The target was a putative helix-turn-helix domain from Tenacibaculum.

Target sequence: MENNVVFVSVPLQEWTDIKNMVQDISNFLQQTKDNGKPENLTVKEACEFLRCSRNTFQKYIHDGDLSVIKDQNKKYSKVTVKRSELHRFVAQRSSF

Starting nanobody, numbered sequentially along the chain: EVQLVESGGGLVQAGGSLRLSCVASGIDVEKEEMAWYRQPPGNERDWVATIGRDDTEYADSVKGRFTVSRDNAKNTLYLQMNSLEPEDTATYYCWDDDRLIWGQGTLVTVSS

Structure prediction before any mutation:
Amino acid sequence: MENNVVFVSVPLQEWTDIKNMVQDISNFLQQTKDNGKPENLTVKEACEFLRCSRNTFQKYIHDGDLSVIKDQNKKYSKVTVKRSELHRFVAQRSSF
Amino acid sequence: EVQLVESGGGLVQAGGSLRLSCVASGIDVEKEEMAWYRQPPGNERDWVATIGRDDTEYADSVKGRFTVSRDNAKNTLYLQMNSLEPEDTATYYCWDDDRLIWGQGTLVTVSS
Repeated sequence: MENNVVFVSVPLQEWTDIKNMVQDISNFLQQTKDNGKPENLTVKEACEFLRCSRNTFQKYIHDGDLSVIKDQNKKYSKVTVKRSELHRFVAQRSSF
Repeated sequence: EVQLVESGGGLVQAGGSLRLSCVASGIDVEKEEMAWYRQPPGNERDWVATIGRDDTEYADSVKGRFTVSRDNAKNTLYLQMNSLEPEDTATYYCWDDDRLIWGQGTLVTVSS
């Protein structure tokens, strides 16, 4: 008798709710990891986050893969990178 | 407007010394993360040295031979290059790491 295997039927809505709950928990955990950390990073800090060289970082920006913040009204203003953008960038590069 | 202007490049014999200057305008070099890069003929730009707000770092290939410094009164970044080797031949660029700004470059040629 194969009584270690049980099949249950789950309504689609309950499955969808579980998936949404898992996503909500994942988002909350990420926010908790970043709690107390600055949202705006310097170029140096962004390269440390990504563990990449300056050449590689400049290539990411040039290719449009990574977005940075610059005052549109000031040529040559300081460049900052949002921590959320770095997380987005890393997530996209590990995508399937 | 921000401008970085390198100077001091030239021809030097192996074992010699040279000091490069980067005169900045529109920024205060004391408050910036500044660096030197070099581009050997036919190659990509390589990092040489960084002088930051808190620290100074060097590429392994130049440690002990090159020194980066600033003169805040002249708003100028320096690269002192000692014990030069032919492999140091390159165009040297000043770089503002906070603003992603390159200078025009100054050519250094080290002869045997």

All structures and binding outcomes described here were predicted by computation, and none was measured.

The first variant had leucine in place of Asp28, isoleucine in place of Val29 and aspartate in place of Glu32 in CDR1, plus lysine in place of Arg99 in CDR3. It ranked worse than the start. Glu32 had formed a salt bridge with target Lys78, and Arg99 had hydrogen-bonded to the backbone of target Tyr76, while positions 28 and 29 had made no lasting contact. The variant could not be placed reliably, so the cause stayed unclear.

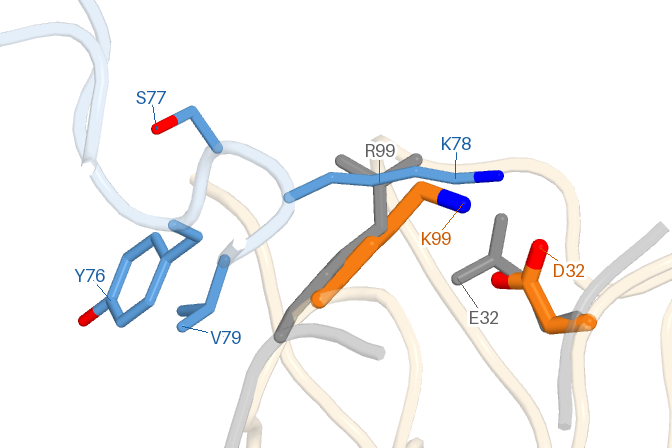
Lysine in place of Arg99 and aspartate in place of Glu32, with old side chains gray, new ones orange, and target Tyr76 to Val79 blue. The close-ups each come from a single predicted structure, whose polar contacts are dashed; the text counts only contacts that most of the models share.

Glutamate in place of Asp55 in CDR2 came with valine in place of Asp97, serine in place of Asp98 and proline in place of Arg99 in CDR3. Predicted affinity fell. Asp55 had paired with target Lys44 and Asp97 with target Arg54, while Asp98 had made a backbone hydrogen bond to target Val79. No dependable pose emerged, perhaps because valine removed a charge pair or proline distorted the adjoining backbone.

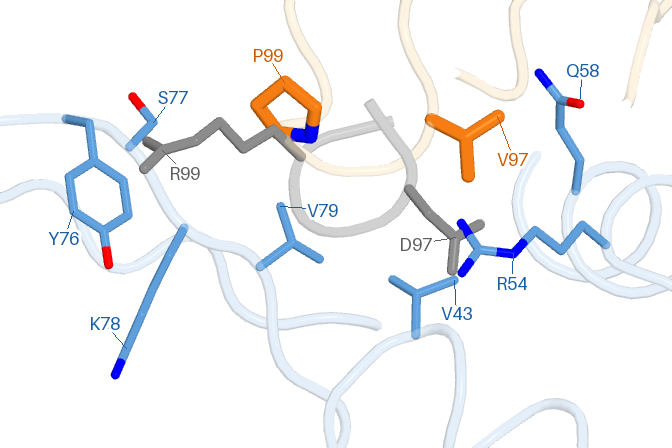
Proline in place of Arg99 and valine in place of Asp97, with target Arg54, Tyr76 and Lys78.

The next variant combined tyrosine in place of Glu33 in CDR1 with asparagine in place of Asp98, tyrosine in place of Leu100 and serine in place of Ile101 in CDR3. The set was computed to be unfavorable. Glu33 had formed a salt bridge with target Lys44, Leu100 had rested against target Val43 and Val79, and Ile101 against target Tyr76. Both charged and hydrophobic contacts may have suffered, but the new pose was too uncertain to tell.

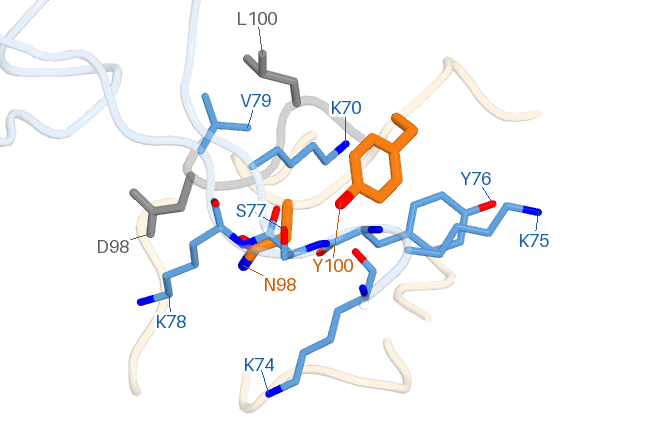
Tyrosine in place of Leu100 and asparagine in place of Asp98, with target Lys70, Lys78 and Val79.

Valine in place of Leu100 was tried alone, and it ranked worse. Leucine had reached target Val43 and Val79, whereas the variant found no convincing position. Valine is also hydrophobic but shorter, which suggested that this patch needed reach as well as nonpolar character.

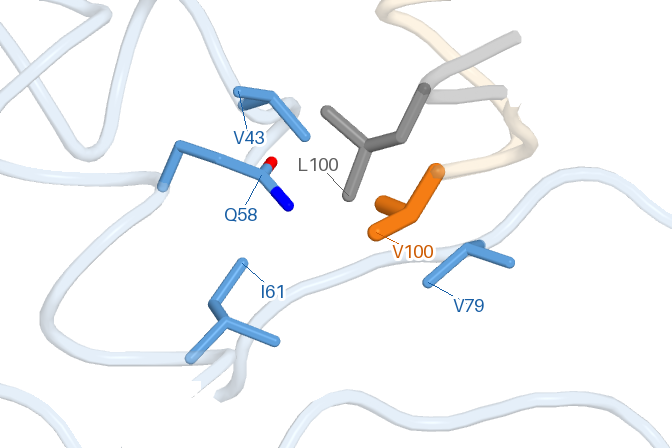
Valine in place of Leu100, with target Val43, Ile61 and Val79.

With leucine in place of Arg99 and arginine in place of Leu100, predicted affinity fell. The resulting complex was poorly defined. Leucine could not supply the side-chain hydrogen bond to the backbone of target Tyr76, and arginine at position 100 would probably have brought a charge against the target's valines.

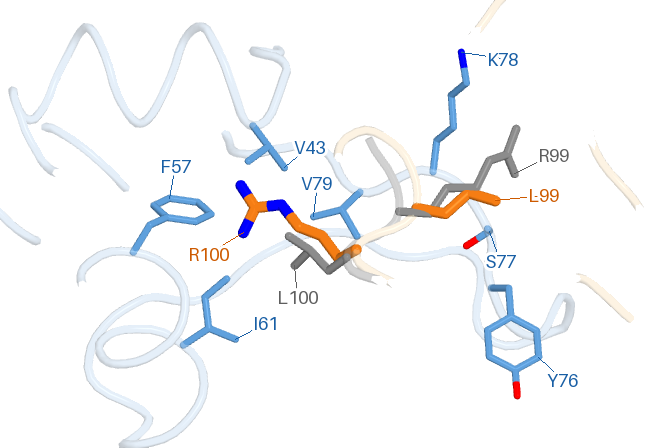
Arginine in place of Leu100 and leucine in place of Arg99, with target Val43, Tyr76 and Val79.

Phenylalanine in place of Trp95, in CDR3, was computed to be unfavorable. Tryptophan had lain against target Gln58, and no trustworthy pose was found with the smaller ring. The indole may have covered that surface better or helped support the loop.

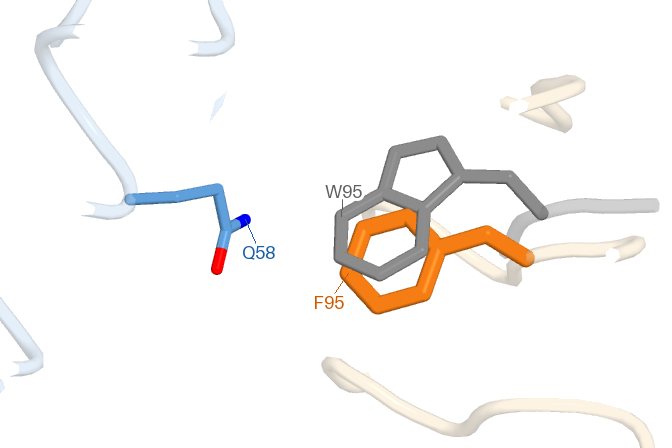
Phenylalanine in place of Trp95, with target Gln58.

A variant with leucine in place of Arg53 in CDR2 and asparagine in place of Trp95 ranked worse. Arg53 had sat near the like charge of target Lys78, so removing it might have eased repulsion. Losing the ring against target Gln58 plausibly outweighed any relief, though the new contacts could not be established.

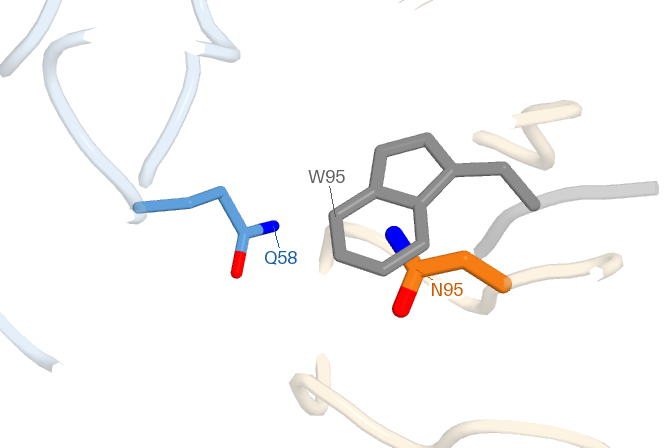
Asparagine in place of Trp95, with target Gln58.

Serine in place of Arg53 was paired with threonine in place of Asp97, and predicted affinity fell. The positive charge near target Lys78 was again removed, but so was the acid that had paired with target Arg54. With no reliable pose, that salt bridge was only the likelier suspect.

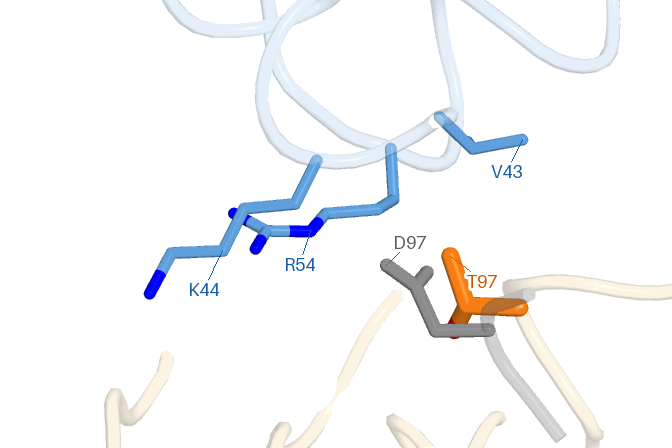
Threonine in place of Asp97, with target Val43, Lys44 and Arg54.

Leucine in place of Glu32, methionine in place of Trp95, glutamate in place of Asp97 and lysine in place of Leu100 were together computed to be unfavorable. The binding mode was unresolved. Glutamate kept an acid available for target Arg54, but the partner of target Lys78 and the ring against target Gln58 were gone, and lysine seemed ill suited to the valine patch. The starting sequence remained the working design.

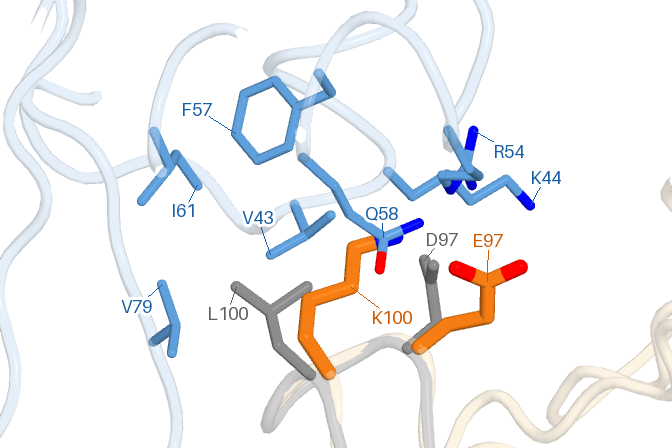
Lysine in place of Leu100 and glutamate in place of Asp97, with target Val43, Arg54 and Val79.

Proline in place of Arg53 came with phenylalanine in place of Leu100. This variant ranked better and became the working design. Phe100 kept leucine's contacts with target Val43 and Val79 and also reached target Gln58 and Val68. Pro53 had no consistent contact but removed the positive charge near target Lys78. Fuller packing, less repulsion or both could have contributed. Elsewhere, binder Asp97 gained a hydrogen bond to target Gln58, while binder Glu32 and Glu33 lost their salt bridges.

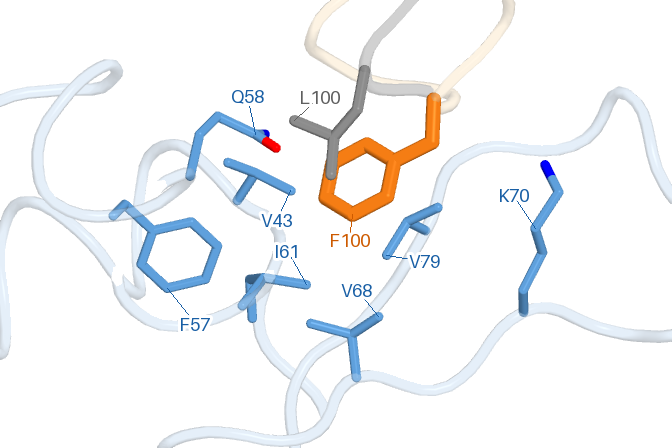
Phenylalanine in place of Leu100, with target Val43, Gln58, Val68 and Val79.

Next came tyrosine in place of Glu33, glutamate in place of Asp98, asparagine in place of Arg99 and aspartate in place of Ile101. Predicted affinity fell sharply. In the working design, Glu33 had touched target Arg54, Asp98 had bonded with target Arg54 and Val79, Arg99 with target Lys70 and Tyr76, and Ile101 had leaned on that tyrosine. The variant had no credible placement, possibly because so much of the segment facing the target's loop changed at once.

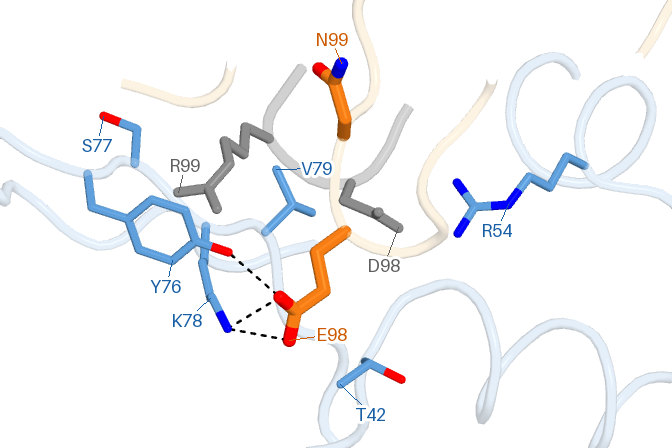
Glutamate in place of Asp98 and asparagine in place of Arg99, with target Arg54, Tyr76 and Lys78.

Methionine in place of Asp97 with serine in place of Arg99 ranked far worse. Asp97 had linked to target Arg54 and Gln58, and Arg99 had stretched along target Ser77 and Lys78. The new arrangement was uncertain, but methionine could form no salt bridge and serine probably lacked arginine's reach.

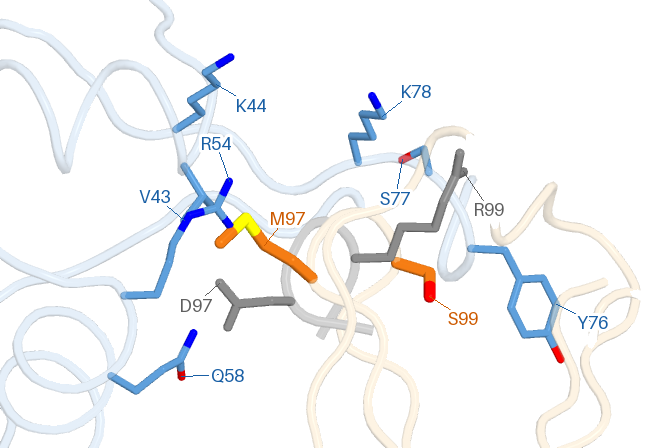
Methionine in place of Asp97 and serine in place of Arg99, with target Arg54, Gln58 and Lys78.

Another variant had aspartate in place of Glu33, glutamate in place of Asp97, threonine in place of Asp98 and tryptophan in place of Ile101. Predicted affinity rose, and all four mutations were carried forward. Glu97 kept the salt bridge with target Arg54 and extended to target Val43. Thr98 gave up its predecessor's pairing with that arginine but preserved the backbone bond to target Val79. Trp101 covered target Lys75 as well as Tyr76, while Asp33 only grazed target Thr42. Binder Trp47 and Thr50 also came against target Arg54. Broader packing may have explained the gain, though no mutation was isolated.

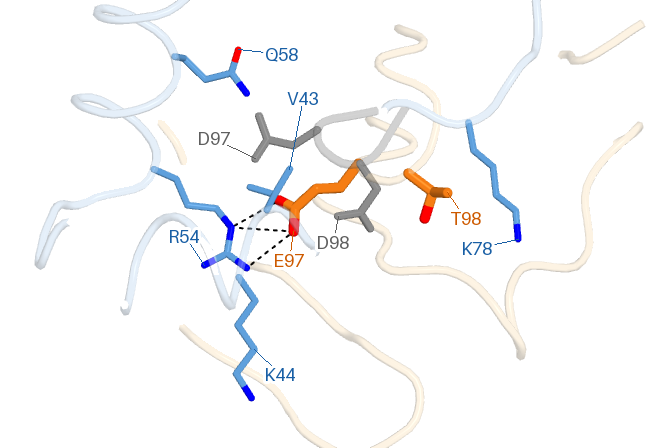
Glutamate in place of Asp97 and threonine in place of Asp98, with target Val43, Arg54 and Lys78.

Phenylalanine in place of Glu57 in CDR2, with tyrosine in place of Phe100, was computed to be strongly unfavorable. Glu57 had touched target Lys44 and paired with target Arg54, and Phe100 had nestled among target Val43, Ile61 and Val79. No clear pose remained. Either the lost acid or a hydroxyl in nonpolar surroundings could have been responsible.

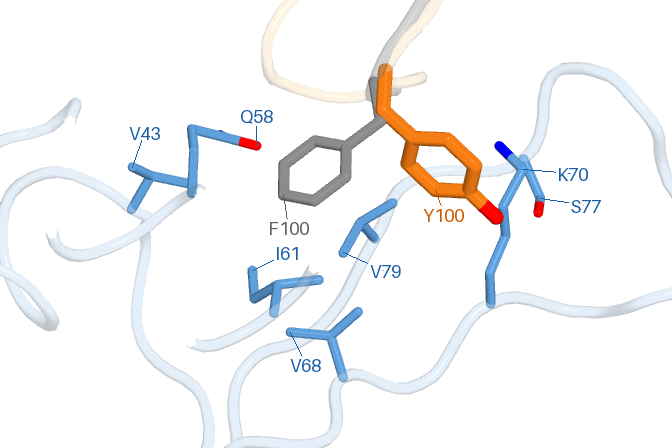
Tyrosine in place of Phe100, with target Val43, Ile61 and Val79.

With arginine in place of Thr50 in CDR2 and proline in place of Trp95, the design ranked far worse. Thr50 had rested against target Arg54, while Trp95 by then only brushed target Gln58. The complex could not be modelled with confidence, but the new arginine may have repelled the target's, or proline may have reshaped the base of CDR3.

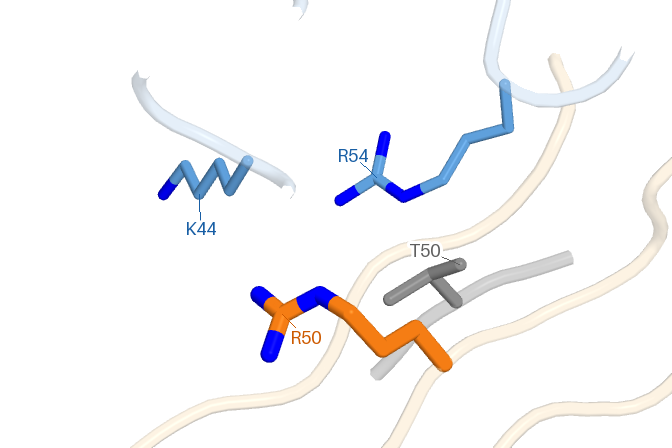
Arginine in place of Thr50, with target Lys44 and Arg54.

Glutamine in place of Thr50 was combined with aspartate in place of Arg99. Predicted affinity fell steeply, and the pose became doubtful. An acid might have seemed a good match for nearby target Lys78, yet Arg99 had lain along that lysine and donated a hydrogen bond to the backbone of target Tyr76, roles a short acid was unlikely to fill. Glutamine may also have crowded target Arg54.

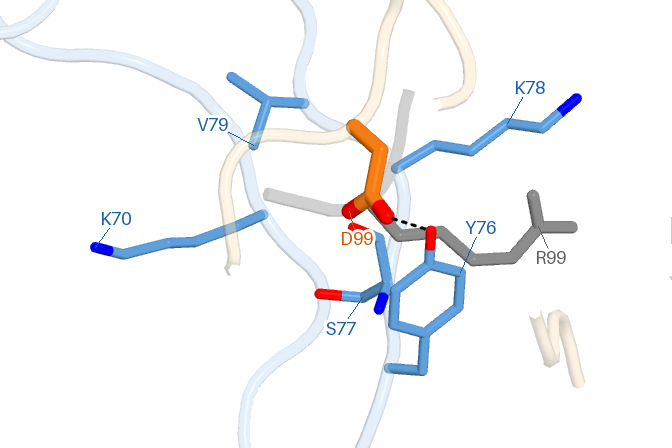
Aspartate in place of Arg99, with target Lys70, Tyr76 and Lys78.

Aspartate in place of Glu32, this time alone, was computed to be favorable and entered the working design. Glu32 had no longer held a regular contact, and Asp32 only skimmed target Lys78. Binder Thr50 gained a hydrogen bond to target Arg54, while binder Arg99 lost its packing against target Tyr76. These small shifts did not clearly explain the gain.

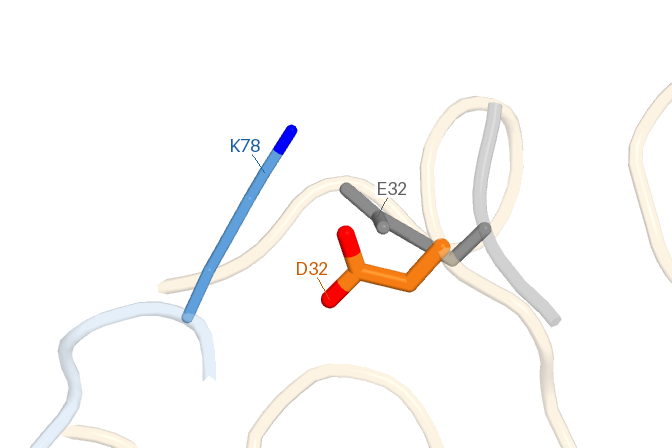
Aspartate in place of Glu32, with target Lys78.

Proline in place of Phe100 ranked far worse. The aromatic ring had covered target Val43 and Val79, and the variant had no well-defined position. Proline probably left that patch unfilled and may also have bent the loop.

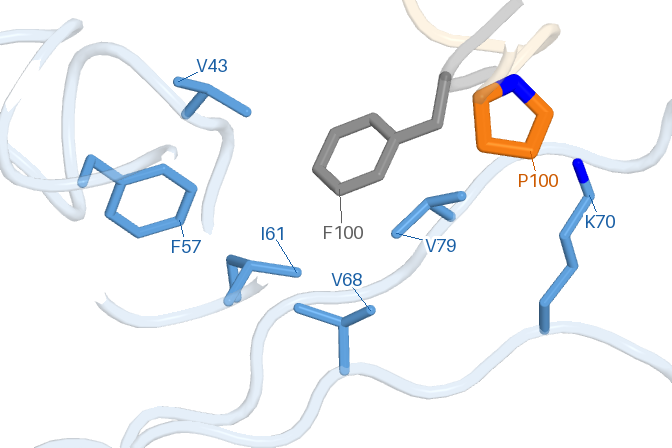
Proline in place of Phe100, with target Val43, Ile61 and Val79.

With arginine in place of Thr98, predicted affinity fell by a wide margin. Threonine had sat against target Lys78 while its backbone bonded to target Val79. No reliable new contacts were available, but a long, positive side chain likely fitted poorly near target Lys78 and Arg54.

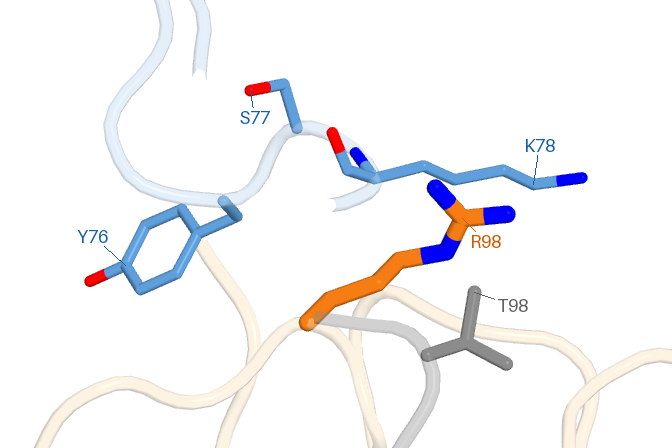
Arginine in place of Thr98, with target Tyr76, Ser77 and Lys78.

The best design overall carried Asp32, Asp33, Pro53, Glu97, Thr98, Phe100 and Trp101. It ranked far better than the start, and its interface was predicted with moderate confidence.

Final sequence: EVQLVESGGGLVQAGGSLRLSCVASGIDVEKDDMAWYRQPPGNERDWVATIGPDDTEYADSVKGRFTVSRDNAKNTLYLQMNSLEPEDTATYYCWDETRFWWGQGTLVTVSS

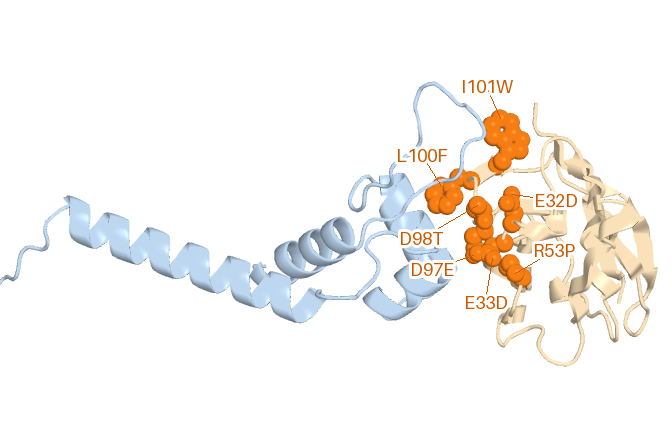
The whole final complex, with the target pale blue, the binder pale orange, and side chains that differ from the start as orange spheres.

The predictions favored an interface carried mainly by binder positions 97 to 101. They preferred an acid at 97 for target Arg54, a compact residue at 98 with its backbone bonded to target Val79, and arginine at 99 reaching the backbone of target Tyr76. Phenylalanine suited position 100, against target Val43 and Val79, and tryptophan at 101 covered target Lys75 and Tyr76. In support, they favored keeping binder Trp95, Thr50 beside target Arg54, and the acids Asp55 and Glu57 facing target Lys44 and Arg54. Many of these preferences were inferred from combined mutations. Single mutations argued most directly against valine or proline at 100, arginine at 98 and phenylalanine at 95. Less directly, the predictions disfavored a charged residue or tyrosine at 100, a neutral residue at 97, and the loss of Arg99.